A minibinder against 5-formyltetrahydrofolate cyclo-ligase

The chemical problem at this site is that greasy and charged surfaces lie side by side. The target, 5-formyltetrahydrofolate cyclo-ligase from Carnobacteriaceae, presents loops bearing phenylalanines, a helix that mixes nonpolar and basic side chains, and a loop with opposite charges on adjacent residues. A binder has to cover the nonpolar parts while leaving the charges either paired or in water.

The target sequence: MTKKEVRRHVLSKLCAISKERRYCVEQFFSEQLQCLPQWKEAQTVGITLSMFPEWETRGIIQLAIEQGKRIALPKVLTKEKMIFVYYALEDSVKKSVFGVEEPLGDDEVEHIDLLIVPGVAFNDKGYRLGFGGGYYDRYLASFKGNTVSFVSKEQCVDFPIEKHDIPVQQLIIENVGEYRV

The starting binder, 64 residues long: MSFVERKKEMFLKYYLIAKRLVEEAKKGNNPSDYSLEELLSALEYFKLMYEIYKELEEKEKLNQ

Co-folded model of the target and the binder:
Amino acid sequence: MTKKEVRRHVLSKLCAISKERRYCVEQFFSEQLQCLPQWKEAQTVGITLSMFPEWETRGIIQLAIEQGKRIALPKVLTKEKMIFVYYALEDSVKKSVFGVEEPLGDDEVEHIDLLIVPGVAFNDKGYRLGFGGGYYDRYLASFKGNTVSFVSKEQCVDFPIEKHDIPVQQLIIENVGEYRV
Amino acid sequence: MSFVERKKEMFLKYYLIAKRLVEEAKKGNNPSDYSLEELLSALEYFKLMYEIYKELEEKEKLNQ
């Protein structure tokens, strides 16, 4: 399957997930994330303000802040450059014509201890297939912190890997049902 | 309106917005904060999401 065919296949599965299953999967991700030493030790966590069908992140953002961590959200500066800026719960966000929420703040972080990396599909070696914009692929090329992704059973799919692709260091995999061996 | 139908209509709306913005940007009249390359990517993504929900809606009808 091509990358485009994989994206269509996985997004179709994610969109078909019941509300009840989605809630349970998101609770599992939050619980497993909190068990990781990378989370416990992190002072600054990079994460997105998720858009459907992405896994919901706002609960994790609130949890991080309650635990005394700082949150960094992505902000696109140019078509080739994405930065992360500090975010507090009462900070203003800008909503694009496509409903994308982006922080209005300009306080660029210098260091992220743990980055929660979004993706459409993941293989068993930690490689991810993104949404197609390439921003995280470029950001990860020079990123020095810890990386983690949330992966449901629907997102476990083989796909072509490019020579310079960078795998996510840790996958939190929710795997119930028939797709295990 | 069902959940599937609501999502279909939402992604159709964003697809039509992206289509208009691409057409205007190609004429040199881009009122958005997005580059033409970003608008083309958005157009492709929203078309895909609309098609996915259209198929899910059809499957719901078949499962009567």
């Amino acid at each position: 399957m091509t990358k485009k065919e994989v994206r269509r296949h996985v997004l179709s599965k994610l969109c078909a997930i019941s509300k009840e299953r989605r809630y349970c999967v998101e609770q599992f991700f939050s619980e497993q994330l909190q068990c990781l030493p990378q989370w416990k030790e992190a002072q600054t966590v990079g994460i997105t303000l998720s858009m459907f069908p992405e896994w919901e992140t706002r609960g994790i953002i609130q949890l991080a802040i309650e635990q005394g961590k700082r949150i960094a959200l992505p902000k696109v500066l140019t078509k080739e450059k994405m930065i992360f800026v500090y975010y507090a719960l009462e900070d203003s966000v800008k909503k694009s014509v496509f409903g994308v929420e982006e922080p209005l703040g300009d306080d660029e972080v210098e260091h992220i201890d743990l980055l929660i990396v979004p993706g459409v599909a993941f293989n068993d070696k930690g490689y991810r297939l993104g949404f197609g914009g390439g921003y995280y692929d470029r950001y990860l090329a020079s990123f020095k912190g810890n990386t983690v992704s949330f992966v449901s059973k629907e997102q476990c799919v083989d796909f072509p890997i490019e020579k310079h692709d960078i795998p996510v260091q840790q996958l939190i995999i929710e795997n119930v049902g028939e797709y295990r061996v | 309106m069902s959940f599937v139908e609501r999502k279909k209509e939402m992604f159709l709306k964003y697809y039509l917005i992206a289509k208009r913005l691409v057409e205007e940007a190609k004429k040199g009249n881009n009122p958005s904060d997005y580059s033409l390359e970003e608008l083309l990517s958005a157009l492709e993504y929203f078309k895909l999401m609309y098609e996915i929900y259209k198929e899910l809606e059809e499957k719901e009808k078949l499962n009567q």

All structures and binding outcomes here come from computation, and none is measured.

The binder uses two helices and the loop between them. At the start, its Tyr14, Ile17, Ala18, Tyr34, Leu39, Ala42 and Phe46 gather around target Phe98, while its Phe3, Lys7 and Tyr53 meet target Phe52. Its second helix also lies along the target helix carrying Lys4, Arg8, Leu11, Ser12 and Cys15. Each new design is made from the best one so far, the working design, and compared with it.

The first design, S35P, makes predicted binding essentially no different. Ser35, in the binder's loop, only grazes target Lys79, and proline does the same. The serine hydroxyl has no hydrogen bond to the target here, so there seems to be little to lose. The starting sequence remains the working design.

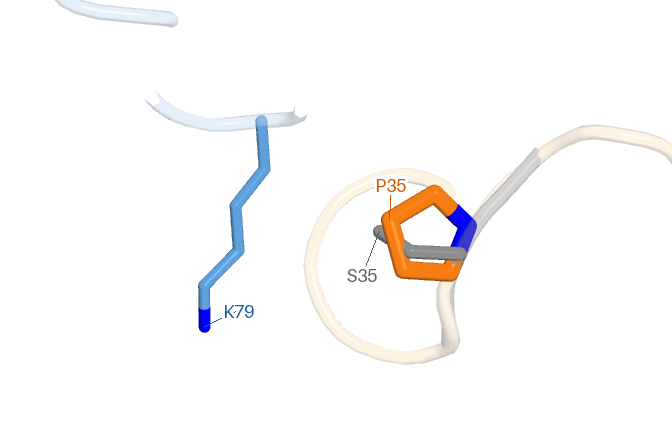
S35P beside target Lys79, with the old side chain in gray, the new one in orange and target residues in blue. Dashes in these pictures mark polar contacts in a single prediction; the description keeps to bonds found in a majority of the models.

Introduced into the working design, E37V produces no net change in modelled binding. Glu37, on the binder's second helix, forms a salt bridge with target Lys79, whereas valine merely brushes target Glu80. Binder Ser35 and Glu44 pick up packing against target Lys79 and Lys4, respectively. The bridge is apparently dispensable or compensated, and the edit is not kept.

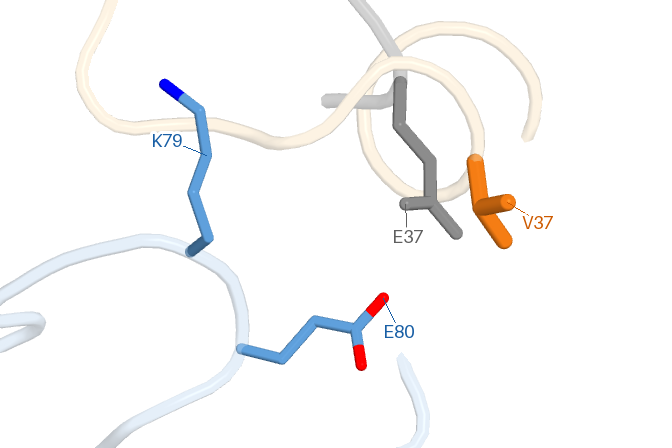
E37V with target Lys79 and Glu80.

In the prediction, L48I appears to boost binding. Both isomers lie against target Arg8 from the second helix, so the local contact does not explain the gain. The differences are farther off: binder Tyr14 gains target Val97 and Gly99, and binder Ser35 now hydrogen-bonds to target Glu80. Binder Tyr34 lets go of target Ser96, and binder Glu37 loses its salt bridge. Moving the side chain's branch closer to the backbone may reseat the binder slightly. This becomes the working design.

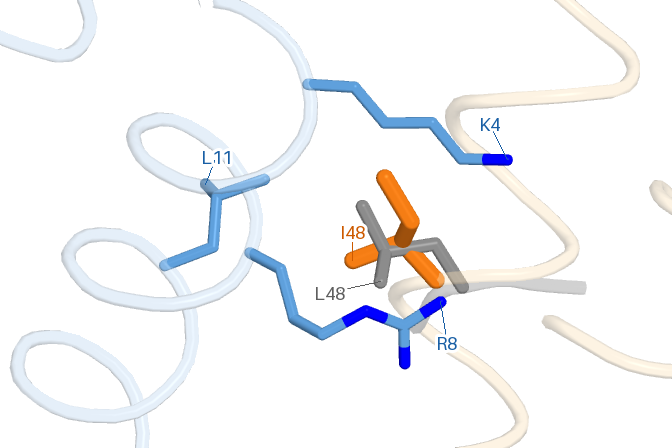
L48I with target Lys4, Arg8 and Leu11.

The S35P+A42M design is predicted to associate less readily than the working design. Proline trades the serine's hydrogen bond to target Glu80 for packing against target Lys79, and binder Glu38 loses its bond to the Glu80 backbone. On the second helix, methionine touches target Phe98 as alanine did, while binder Tyr34 recovers target Ser96. Either the lost hydrogen bonds or the extra bulk could be responsible, and both edits are dropped.

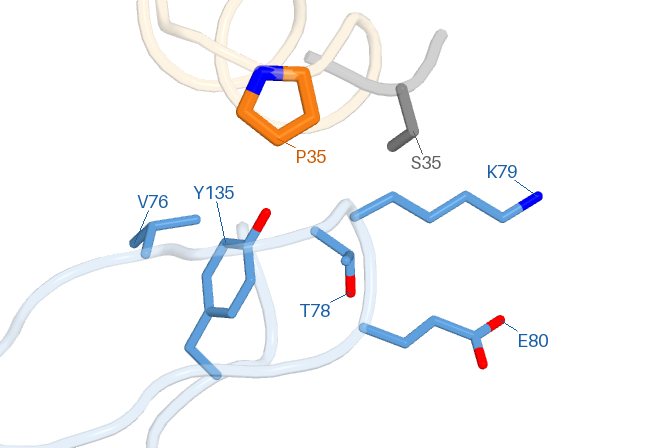
S35P, from S35P+A42M, with target Val76, Thr78, Lys79, Glu80 and Tyr135.

Y34T+I52Y makes predicted binding far weaker. Beforehand, Tyr34 in the binder's loop rests on target Phe98, and Ile52 on its second helix fits against target Leu11, Ser12 and Cys15. The variant cannot be placed reliably on the target, so there are no new contacts to read. Threonine may leave a gap and tyrosine may be too large for its site, but the effects cannot be separated. Neither is kept.

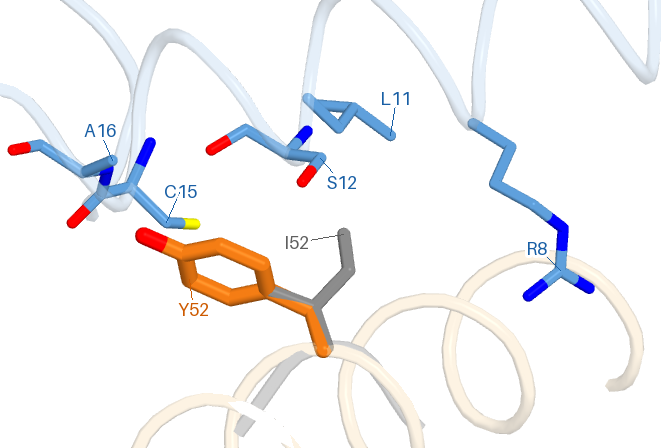
I52Y, from Y34T+I52Y, laid onto the earlier design's pose beside target Arg8, Leu11, Ser12, Cys15 and Ala16.

Placed in the binder's first helix, I17L produces a loss in computed binding. Leucine still meets target Val97 and Phe98, but other contacts slip: binder Tyr14 leaves Val97, binder Ser35 no longer packs against target Glu80, and binder Ser41 loses a hydrogen bond to the backbone of target Gly133. With hydrophobicity nearly unchanged, shape is the likelier cause in this setting. Isoleucine stays.

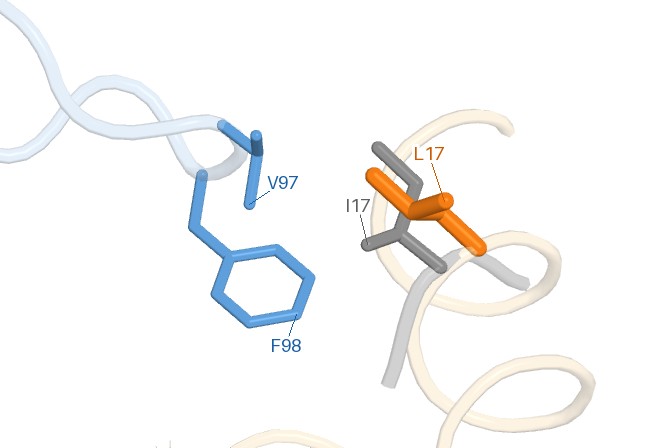
I17L with target Val97 and Phe98.

As modelled, L21F+K47E appears to be neutral. On the first helix, phenylalanine settles against target Val97, which leucine hardly reached. On the second, glutamate just approaches target Lys4, where lysine had no consistent partner. Binder Glu44 shifts its salt bridge from target Lys4 to Arg7, and binder Glu38 comes near the like charge of target Glu80. Small gains and costs may cancel, and the working design stands.

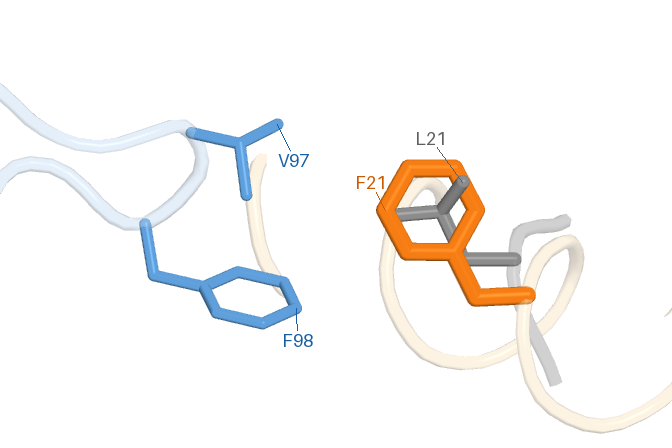
L21F, from L21F+K47E, with target Val97 and Phe98.

S35P alone, now on the L48I background, gives a design expected to associate less readily. Proline again leans on target Lys79 and gives up the hydrogen bond to target Glu80, while binder Glu38 loses both its packing and its backbone bond to that residue. Proline has neither a hydroxyl nor an amide hydrogen to donate. It was probably harmless at the start because the serine had not yet engaged Glu80. The edit is discarded.

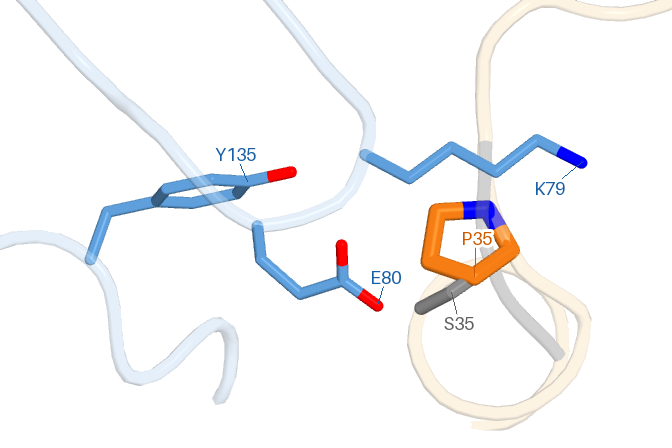
S35P with target Lys79, Glu80 and Tyr135.

D33V+S41G makes predicted binding stronger. In the binder's loop, Asp33 scarcely reached target Lys79; valine sits against target Val76 and forms a main-chain hydrogen bond with Lys79, to which the backbone of binder Ser32 also bonds. On the second helix, glycine surrenders the serine's hydrogen bonds to the backbone of target Gly132 and Gly133, leaving only faint contact nearby. Binder Glu38 loses its hydrogen bond to target Tyr135, and binder Glu44 moves its salt bridge from target Lys4 to Arg7. A nonpolar side chain plausibly lets the loop close onto the target, though neither edit is tested alone. Both enter the working design.

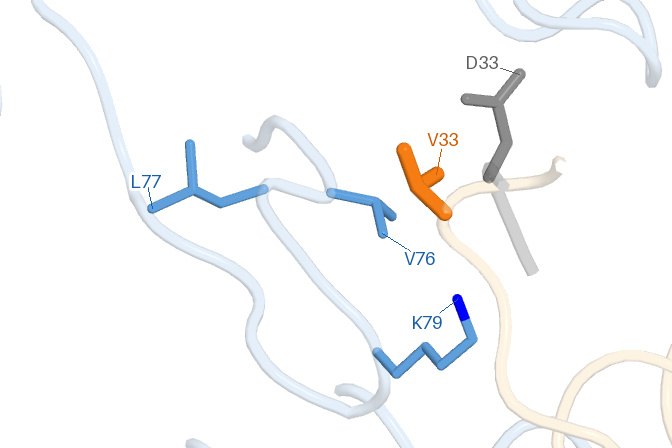
D33V, from D33V+S41G, with target Val76, Leu77 and Lys79.

Added to this working design, K7Q+S35P produces a loss in modelled binding. Lys7, on the binder's first helix, lies against target Phe52, which the shorter glutamine only skims. Proline keeps target Lys79 but loses Glu80, and binder Glu38 shifts from Glu80 toward target Gly133 and Gly134. This resembles the previous proline result, although the glutamine may contribute. Neither edit is carried forward.

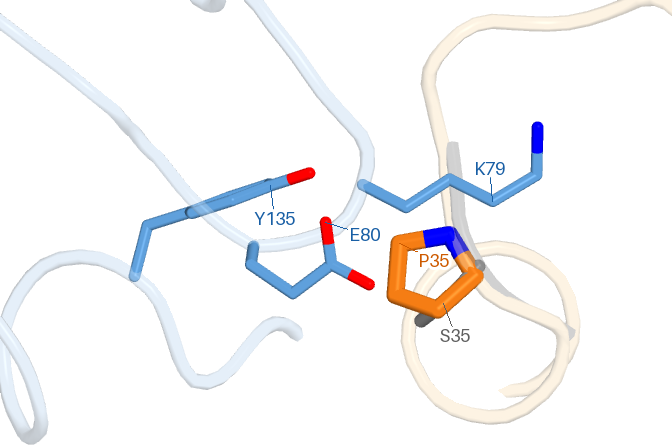
S35P, from K7Q+S35P, with target Lys79, Glu80 and Tyr135.

Tried on the current background, I17L appears to be neutral for predicted binding. Leucine keeps target Val97 and Phe98, and the only loss is the contact between binder Tyr14 and target Met51. The earlier penalty therefore seems to depend on the surrounding interface; one bond lost then belonged to binder Ser41, which is now glycine. With no advantage for leucine, isoleucine remains.

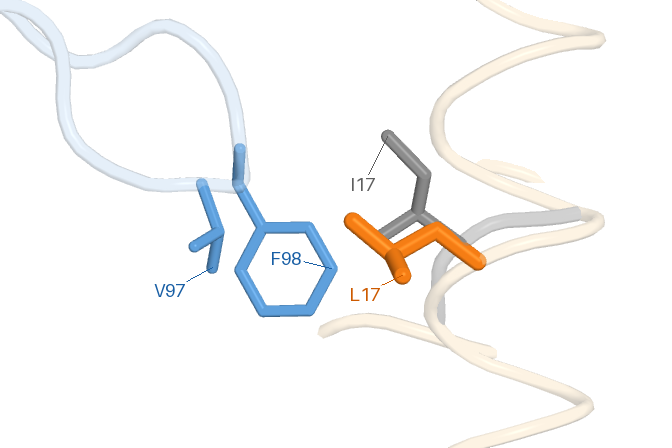
I17L beside target Val97 and Phe98.

The Y14F design is predicted to associate about as readily as the working design. Without its hydroxyl, this first-helix ring no longer reaches target Met51 but still covers target Val97, Phe98 and Gly99. That suggests the ring does most of the work. Tyrosine is retained.

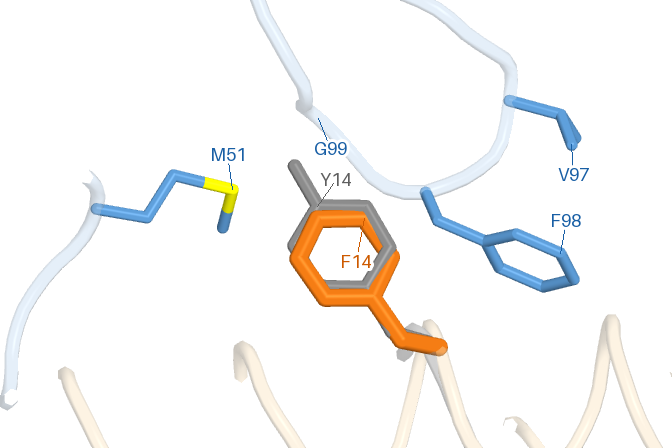
Y14F with target Met51, Val97, Phe98 and Gly99.

K7Y makes no appreciable difference to computed binding. Tyrosine takes over the lysine's contact with target Phe52, and the backbone of binder Asn30 gains a hydrogen bond to target Lys79. An aromatic ring and the methylene chain of lysine apparently serve about equally well as cover for Phe52. The edit is not adopted.

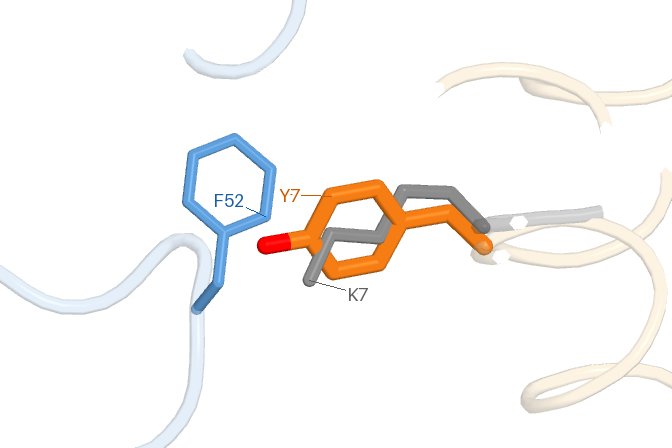
K7Y with target Phe52.

Introduced into the second helix, Y45W produces a loss in predicted binding. Tryptophan keeps the tyrosine's contacts with target Leu11 and Phe131 and adds target Pro53, while binder Leu21 and Asn30 also gain contacts. None of this accounts for the loss. The larger ring may fit awkwardly, but that is conjecture. Tyrosine stays.

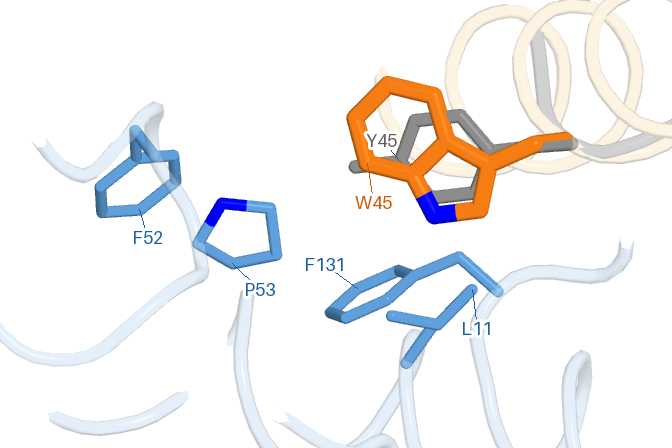
Y45W with target Leu11, Phe52, Pro53 and Phe131.

By the calculation, F3R appears to be neutral. Near the binder's amino terminus, phenylalanine rests on target Phe52; arginine gives that up and sits near the like charge of target Lys19. Both changes look unfavorable, so the tolerance suggests a peripheral position where water can screen the charges. The working design is unchanged.

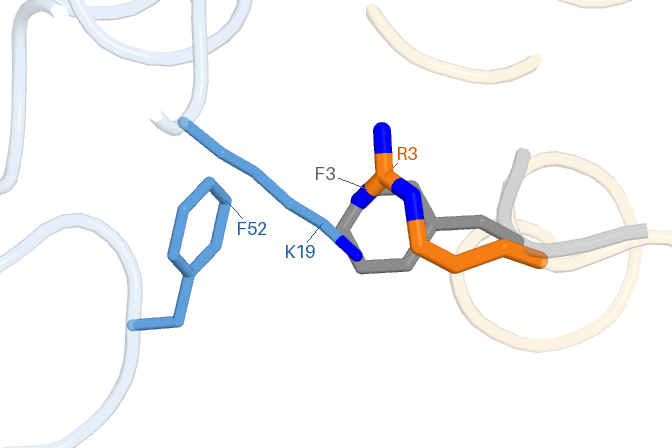
F3R with target Lys19 and Phe52.

The A18E design is expected to associate far less readily. Glutamate, like alanine, contacts target Phe98 from the first helix, but it brings a carboxylate into a nonpolar cluster. Binder Ile17 loses Phe98, and binder Tyr14 and Ser35 lose target Met51 and Lys79, respectively, despite some new packing elsewhere. Crowding and the cost of stripping water from a charge are the likely causes. Alanine is kept.

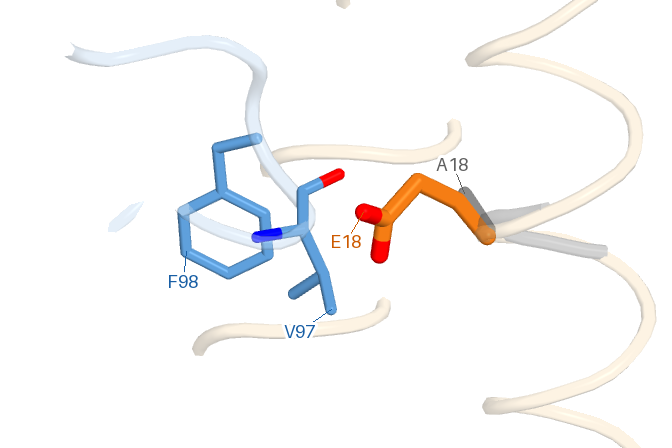
A18E with target Val97 and Phe98.

I52L makes predicted binding weaker. From the second helix, isoleucine spans target Leu11, Ser12 and Cys15, whereas leucine holds the first two and misses Cys15. The side chains are the same size, which suggests that this patch is sensitive to where the branch falls. The edit is set aside.

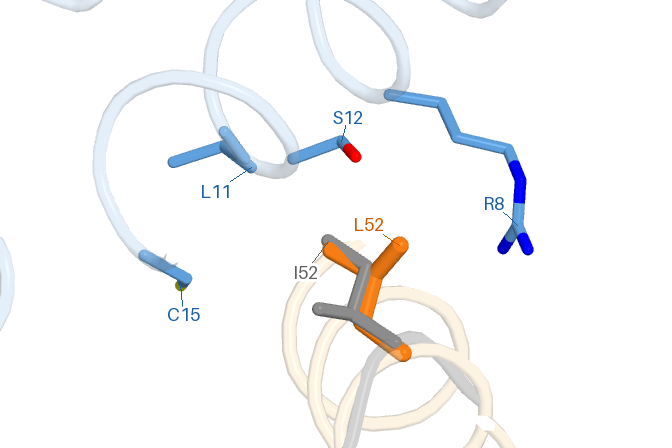
I52L with target Arg8, Leu11, Ser12 and Cys15.

The best design overall carries L48I+D33V+S41G. It is predicted to bind far better than the start, and its interface is modelled with confidence.

Its sequence: MSFVERKKEMFLKYYLIAKRLVEEAKKGNNPSVYSLEELLGALEYFKIMYEIYKELEEKEKLNQ

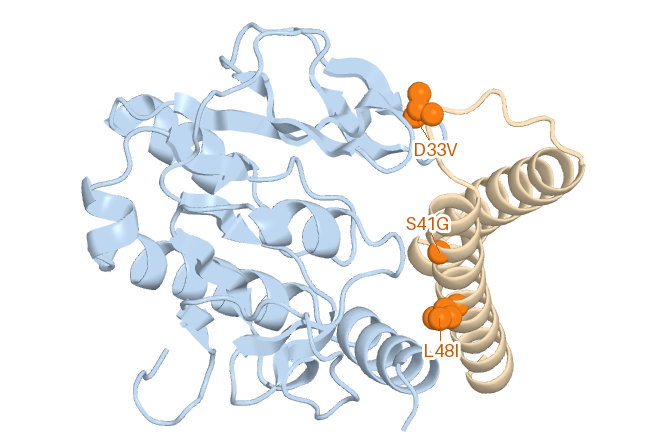
The whole final complex, with the target in pale blue, the binder in pale orange and the side chains that differ from the start as orange spheres.

What the predictions favor is, first, a close nonpolar enclosure for target Val97 and Phe98. On the binder, that means an aromatic ring at position 14, isoleucine as the safer choice at 17, and small, uncharged Ala18, supported by Tyr34, Leu39, Ala42 and Phe46. Along the target helix from Arg8 to Cys15, they prefer isoleucine to leucine at binder positions 48 and 52, and tyrosine to tryptophan at 45. Binder Glu44 and Glu51 flank this packing with salt bridges to target Arg7 and Arg8, though neither is tested by an edit.

At target Lys79 and Glu80, the predictions favor a binder loop that can hydrogen-bond, through the Ser35 hydroxyl or backbone and the main chain of residues 32 and 33, with Val33 against target Val76 and accompanied by Gly41. Binder positions 3 and 7, near target Phe52, are more forgiving. The things to avoid are a charge at binder position 18, proline at 35 once the serine engages target Glu80, and shrinking binder Tyr34 while enlarging Ile52. In these models, a side chain's shape and setting count for more than how many target residues it touches.